Designing a minibinder against a peptidylprolyl isomerase from Sciaridae

Target sequence: MKTVASICIVLAALSSIVNSQKLQITVEENIEDCQYRAQKGDTLYTYYTGTFENGEVFDSNVGKRPYTFRLGARQVIRGMEQGTLGMCEGEKRELIIPSELAYGENGAGDIIPPNTTLIFQVELVKIMRNDEL

Starting binder: QQRPGESEEEFVQRMLEEFQREEEQESEEERQMNKAYAEFLRRKKEEREREGGETEEEAREKYFQPPGYSAEFRKEYEASLQQ

Predicted structure:
């Protein structure tokens, strides 16, 4: 009895710690009949709005040209790569990216402070897949 | 891939060790890249303040593109690794 209860308590505590330090993904617009899912090597065309935890927007390309990156090529922060993996065309996600998966203790310029959680609303509008990657 | 003469147990163990090394290396590489990026952005700001050519908005579009790393930085960083 005590041994089983102790194991469950430890597993629950580890899960809480991992969740508090990990990327949090919420699917906000699901695609029921998804035929293609983003994978490493794909070029992704996205719209995003990035906010701090207080709701302040630090960047957005909504209303402009799509932001394009190759998944797995280290062109974006790790949280964005992990958060867009497996997305369908048309899918929308909210990504809560802890600083360890963003710009970390250094931050980025005058806009992203050190040790800052970033929240992105992301829409994947197109996947371009190339066999020669 | 399994090497000639390597048992399945040896193969699995080698793969696990390789995975662990890759995770540690990727974490350190990301830390170094972020440090270099912060230094790059600081240097570009100091150059703007000294020389006065670009506005802050122009510099932001050129050097700071969240959620990413700007192409200008990536080119400079990759060249520095070849030294």
């Amino acid at each position: 009895m005590k041994t089983v209860a102790s194991i469950c308590i430890v597993l629950a505590a580890l899960s809480s710690i991992v969740n508090s330090q990990k990327l949090q993904i919420t699917v906000e617009e699901n695609i029921e009949d998804c035929q293609y899912r983003a994978q490493k090597g794909d070029t992704l065309y996205t719209y995003y709005t990035g906010t701090f935890e207080n709701g302040e927007v630090f960047d957005s390309n909504v209303g402009k040209r799509p932001y394009t990156f190759r998944l797995g090529a280290r062109q974006v922060i790790r949280g964005m790569e992990q958060g867009t993996l497996g997305m369908c065309e048309g899918e929308k996600r909210e990504l809560i990216i802890p600083s360890e998966l963003a710009y970390g203790e250094n931050g980025a310029g005058d806009i992203i402070p050190p040790n800052t959680t970033l929240i992105f609303q992301v829409e994947l509008v197109k996947i371009m897949r190339n066999d020669e990657l | 891939q399994q090497r000639p003469g390597e048992s399945e147990e040896e193969f699995v163990q080698r793969m696990l060790e390789e995975f662990q090394r890759e995770e540690e290396q990727e974490s350190e590489e990301e830390r170094q890249m972020n440090k270099a990026y912060a230094e790059f952005l600081r240097r570009k700001k100091e150059e703007r303040e000294r020389e006065g050519g670009e506005t802050e908005e122009e510099a932001r579009e050129k050097y700071f593109q969240p959620p990413g790393y700007s192409a200008e930085f990536r080119k400079e960083y990759e060249a520095s690794l070849q030294q």

All structures and binding effects described here were computed, and only experiments could confirm them.

Round 1. Binder loop residue Phe64, which lay against target Ala108, Ile111 and Ile112, was changed to Tyr. Predicted affinity held steady, and the starting design remained the parent, the best design so far. Tyr kept the same neighbours, suggesting that the shared aromatic ring did the work.

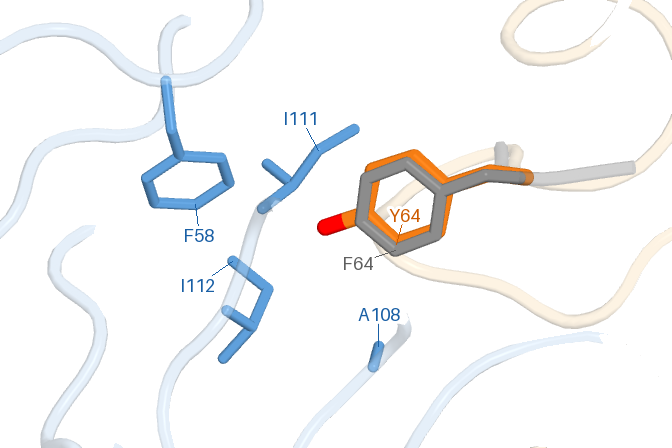
Phe64 to Tyr near target Phe58, Ala108, Ile111 and Ile112, with the old side chain gray, the new one orange and target residues blue. Each close-up shows one of several predicted models, with close polar atoms joined by dashes; the text goes by what most predictions agree on, which may be fewer bonds.

Round 2. Binder loop residue Pro67 was changed to Leu. The proline sat among target Tyr48, Tyr67, Ile77, Met80 and Phe120, hydrogen bonding backbone to backbone with Ile77. The predicted affinity trailed the parent's, so Pro stayed. The variant could not be placed reliably on the target. Leu is hydrophobic too, so this pocket probably favored proline's compact, rigid ring.

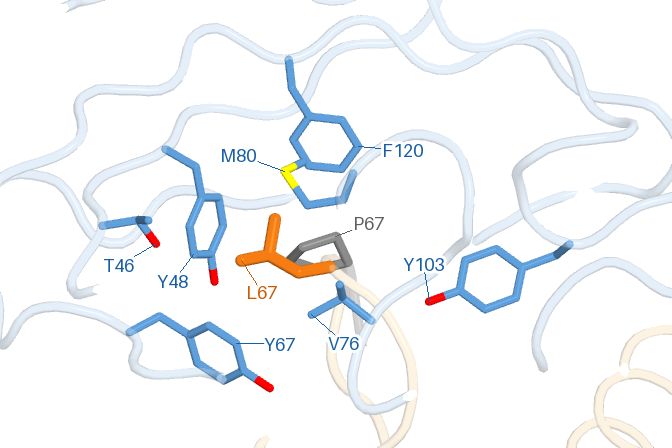
Pro67 to Leu among target Tyr48, Tyr67, Met80 and Phe120.

Round 3. Glu30 to Asp shortened an acid in the binder's first helix that rested against target Arg78 and formed a salt bridge with it. The result was a predicted improvement, and this design became the parent. Asp kept those contacts and also paired with target Arg74, probably because its shorter side chain held the charge within reach of both arginines.

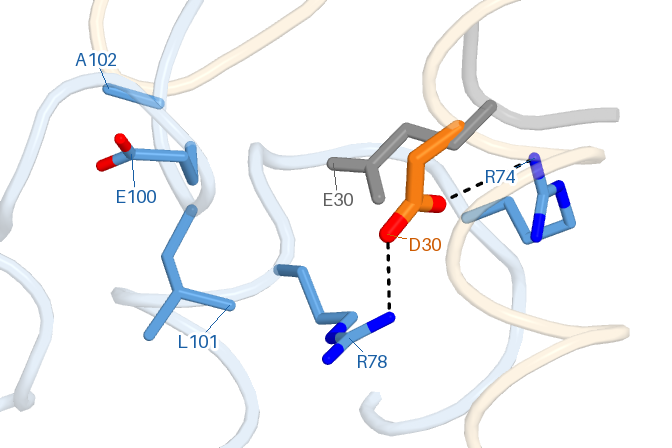
Glu30 to Asp beside target Arg74 and Arg78.

Round 4. Binder loop residue Gly68, whose backbone hydrogen bonded to target Tyr103, was changed to Leu. Predicted binding went down, and Gly was kept. Leu touched target Tyr48, Tyr67 and Val76, but the hydrogen bond disappeared, and binder Gln65 replaced Pro67 against target Tyr67. The added bulk seems to have disturbed the loop's fit.

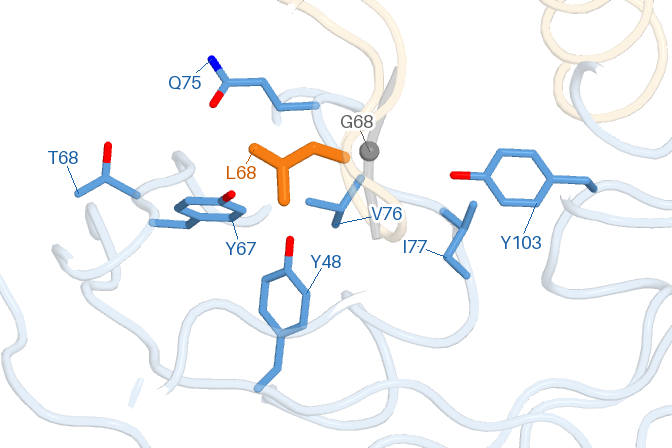
Gly68 to Leu near target Tyr48, Tyr67, Val76 and Tyr103.

Round 5. Met33, in the binder's first helix, only grazed target Arg74 and was changed to Asp. This pushed predicted binding sharply downward, and Met stayed. No dependable bound arrangement emerged, and so light a contact does not explain the loss. Asp is a poor helix former and may have unsettled the binder itself.

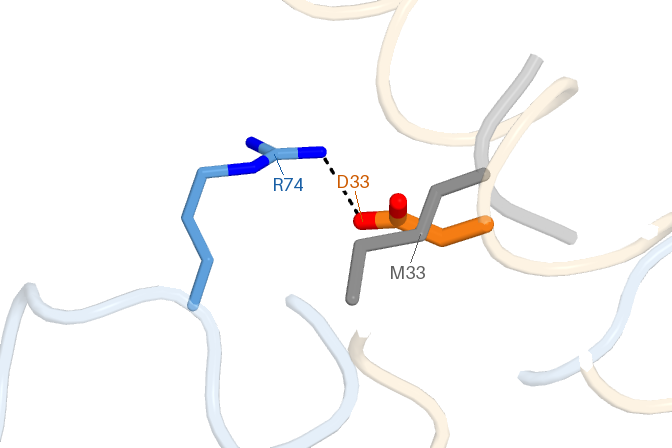
Met33 to Asp beside target Arg74.

Round 6. Phe11, in the binder's first helix, had no lasting contact with the target and was changed to Gln. The edited binder was predicted to bind about as strongly, and the parent stood. Gln made no lasting contact either, consistent with a position outside the interface.

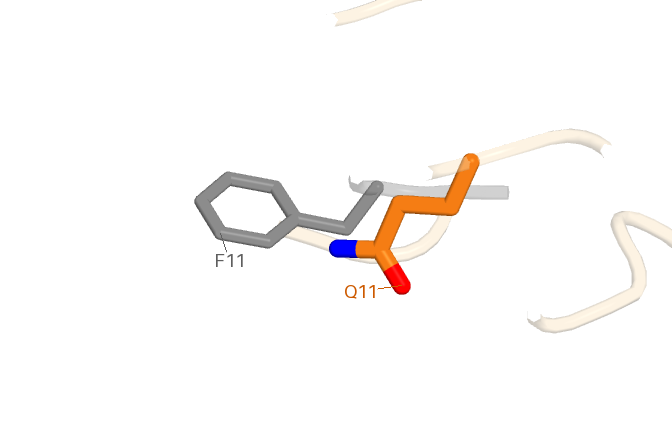
Phe11 to Gln, with the old binder laid onto the new pose and no target residue close enough to draw.

Round 7. Binder loop residue Gln65, which brushed target Tyr67 and Tyr103, was changed to Arg. With Arg in place, computed affinity stayed about level, so it was not adopted. Arg leaned on target Tyr67. Binder Arg60 gained a salt bridge to target Asp59, while binder Phe64 and the Pro67 backbone engaged target Tyr103. These extra contacts apparently added little overall.

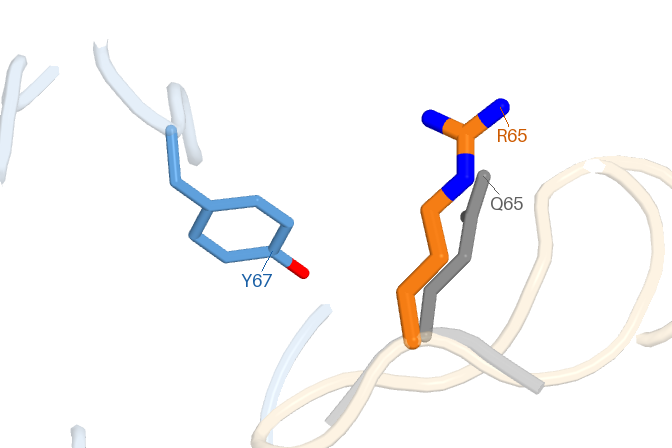
Gln65 to Arg beside target Tyr67.

Round 8. Lys45, in the binder's first helix, formed a salt bridge with target Asp110 and was changed to Tyr. The modelled affinity fell short of the parent's, and Lys was retained. Tyr rested on target Gly109, which probably could not make up for the lost charge pair.

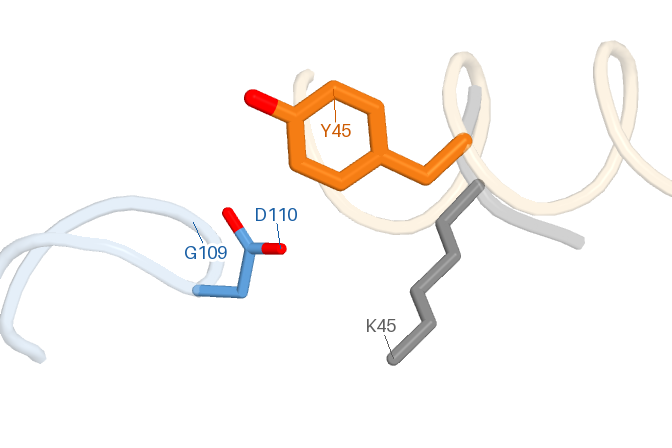
Lys45 to Tyr near target Gly109 and Asp110.

Round 9. The binder's first helix took Glu26 to Val, Asp30 to Glu and Leu41 to Ile together. Glu26 had skimmed target Arg78, Asp30 had paired with target Arg74 and Arg78, and Leu41 had covered target Ala108 and Gly109. This was a predicted step back, and none was kept. Val26 touched Arg78 and Ile41 kept Leu's neighbours, but Glu30 paired only with Arg78, and binder Glu29 lost its bridge to target Arg74. Losing Arg74 fits the lesson of round 3, although the substitutions cannot be judged separately.

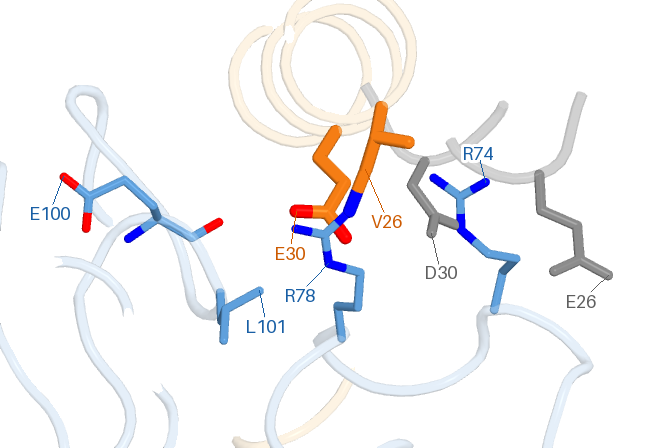
Asp30 to Glu and Glu26 to Val near target Arg74 and Arg78.

Round 10. Glu23, in the binder's first helix, made no consistent target contact and was changed to Gln. Predicted binding went up greatly, making this the new parent. Gln lay against target Arg78 and hydrogen bonded to target Glu81 and Gln82. Further along the helix, binder Leu16 met target Gln82 and Leu85, and binder Phe19 met target Gly72. Replacing the acid with an amide probably removed repulsion from Glu81 and supplied a hydrogen bond donor, letting more of the helix settle onto the target.

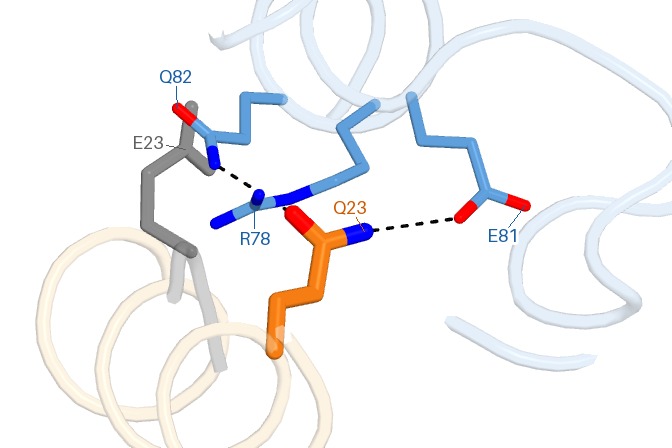
Glu23 to Gln near target Arg78, Glu81 and Gln82, with the old binder laid onto the new pose.

Round 11. Phe64 to Tyr was tried on the new parent, where the binder's Phe still touched target Ala108, Ile111 and Ile112. It moved predicted binding essentially nowhere and was not kept. The contacts were unchanged, so the hydroxyl again seemed to add nothing.

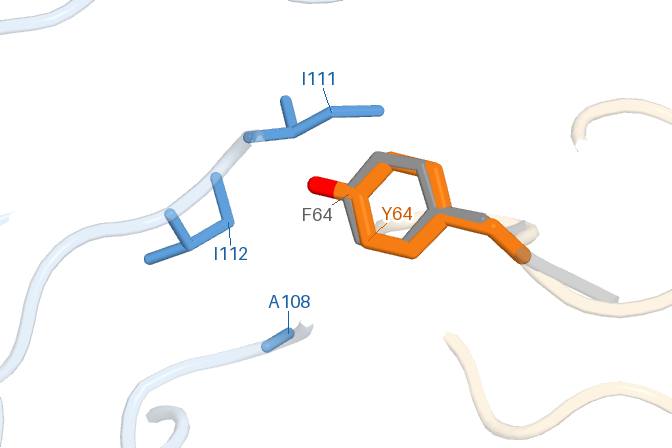
Phe64 to Tyr beside target Ala108, Ile111 and Ile112.

Round 12. The binder received Phe19 to Met and Asn34 to Val in its first helix, plus Pro67 to Glu. Phe19 had touched target Lys40, Gly72, Glu81, Gln82 and Leu85. Asn34 had touched target Tyr103 and hydrogen bonded to the target's Ala102 backbone, and Pro67 had occupied its pocket. This binder was predicted to bind far less strongly and was dropped. Met19 traded Lys40 and Gly72 for target Leu71, Val34 lost the hydrogen bond, and Glu67 entered the hydrophobic pocket. Binder Tyr69 also left target Val76 and Ile77. Burying a charge was probably costly, but any of the substitutions could have contributed.

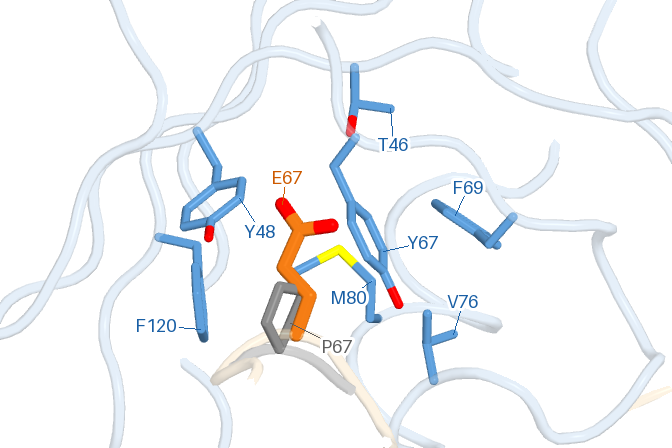
Pro67 to Glu among target Tyr48, Tyr67, Met80 and Phe120.

Round 13. Binder Pro67, still in its largely aromatic pocket, was changed to Trp alone. Predicted affinity fell steeply, and Pro stayed. Trp kept proline's contacts and reached target Thr46, Phe69 and Val122, while binder Gln65 gained hydrogen bonds to target Tyr67 and Tyr103. However, binder Pro66 lost its backbone hydrogen bond to target Tyr48, as it had in round 12. The loop's shape apparently mattered more than filling the pocket further.

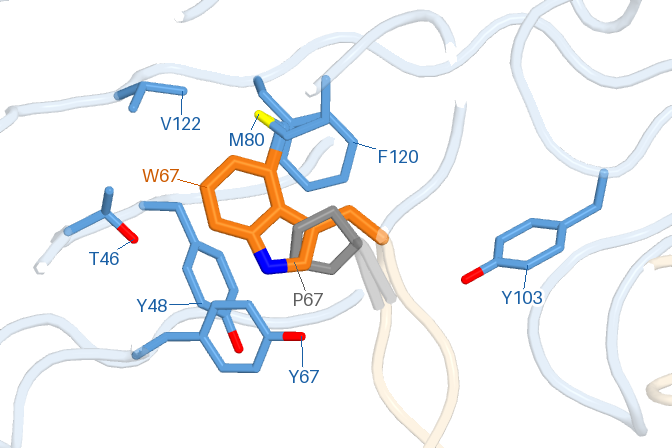
Pro67 to Trp among target Thr46, Tyr48, Tyr67, Met80, Phe120 and Val122.

Round 14. Glu29 to Phe and Leu41 to Met, in the binder's first helix, were combined with Pro67 to Val. Glu29 had paired with target Arg74, Leu41 had covered target Ala108 and Gly109, and Pro67 had held the pocket. The expected affinity was below the parent's, and the set was discarded. Phe29 touched Arg74 without a salt bridge, and Met41 lost Ala108. Val67 sat in the pocket, but the bond from binder Pro66 to target Tyr48 vanished again. Each loss was a plausible cause, and none was isolated.

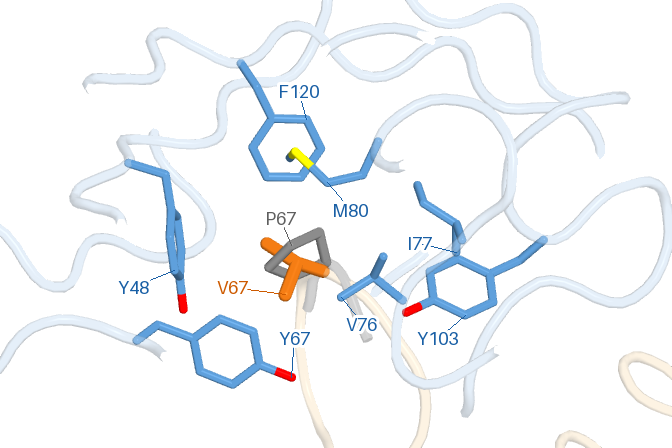
Pro67 to Val among target Tyr48, Tyr67, Val76, Ile77, Met80 and Phe120.

Round 15. Tyr37, in the binder's first helix, lay against target Tyr103 and was changed to Phe. The prediction showed no real change, and the parent stood. Phe kept Tyr103 and also touched target Ala108, suggesting that the hydroxyl was dispensable.

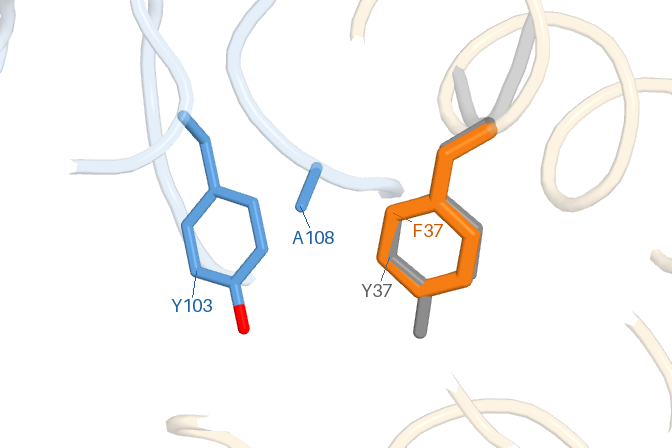
Tyr37 to Phe beside target Tyr103 and Ala108.

Round 16. The binder took Gln25 to Glu in its first helix, with Phe64 to Tyr and Gln65 to Ala in the loop. Gln25 had no regular target contact, Phe64 touched target Ala108, Ile111 and Ile112, and Gln65 brushed target Tyr67 and Tyr103. Predicted binding went up, and all were kept. Glu25 stayed clear of the target and Ala65 remained peripheral. Tyr64 now lay on target Gly109 and Ile111 and hydrogen bonded to the target's Asp110 backbone, while binder Pro67 stopped packing against target Ile77 but kept their backbone bond. Tyr alone had twice been neutral, so its smaller neighbour may have let it shift, though no single substitution can be credited.

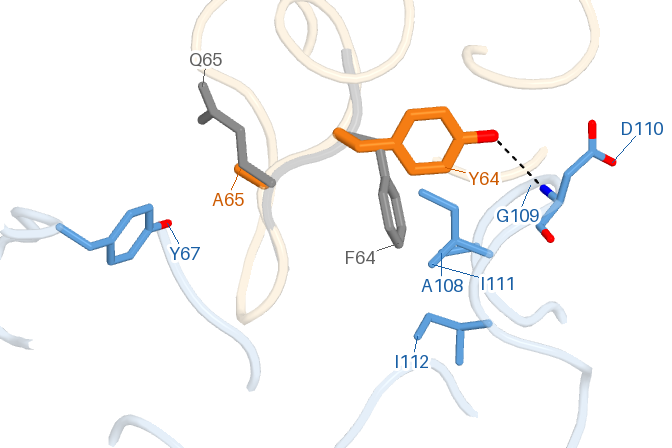
Phe64 to Tyr and Gln65 to Ala near target Tyr67, Gly109, Asp110 and Ile111.

The round 16 design was the best overall and was predicted to bind far better than the start. It carried Glu23 to Gln, Gln25 to Glu, Glu30 to Asp, Phe64 to Tyr and Gln65 to Ala.

Final binder: QQRPGESEEEFVQRMLEEFQREQEEESEEDRQMNKAYAEFLRRKKEEREREGGETEEEAREKYYAPPGYSAEFRKEYEASLQQ

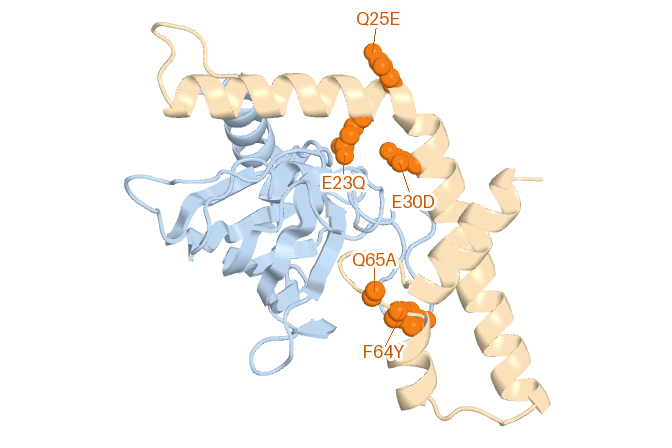
The final complex, with the target pale blue, the binder pale orange and side chains that differ from the start as orange spheres.

For this target, the predictions favored a loop that placed binder Pro67 among target Tyr48, Tyr67, Met80 and Phe120. Binder Pro66, Gly68 and Tyr69 supported it through backbone hydrogen bonds to target Tyr48, Tyr103 and Gln75. Either Phe or Tyr served at binder position 64, beside target Ile111, and at position 37, against target Tyr103.

Along the binder's first helix, they favored neutral Gln23 facing target Glu81 and Gln82, short acidic Asp30 reaching target Arg74 and Arg78, and basic Lys45 opposite target Asp110. Binder Leu16, Phe19 and Leu41 supplied hydrophobic contacts and Asn34 a hydrogen bond, though none was tested alone. The predictions argued against replacing binder Pro67, adding bulk at position 68, placing an acid at 23 or Asp at 33, and trading the charge at 45 for an aromatic ring.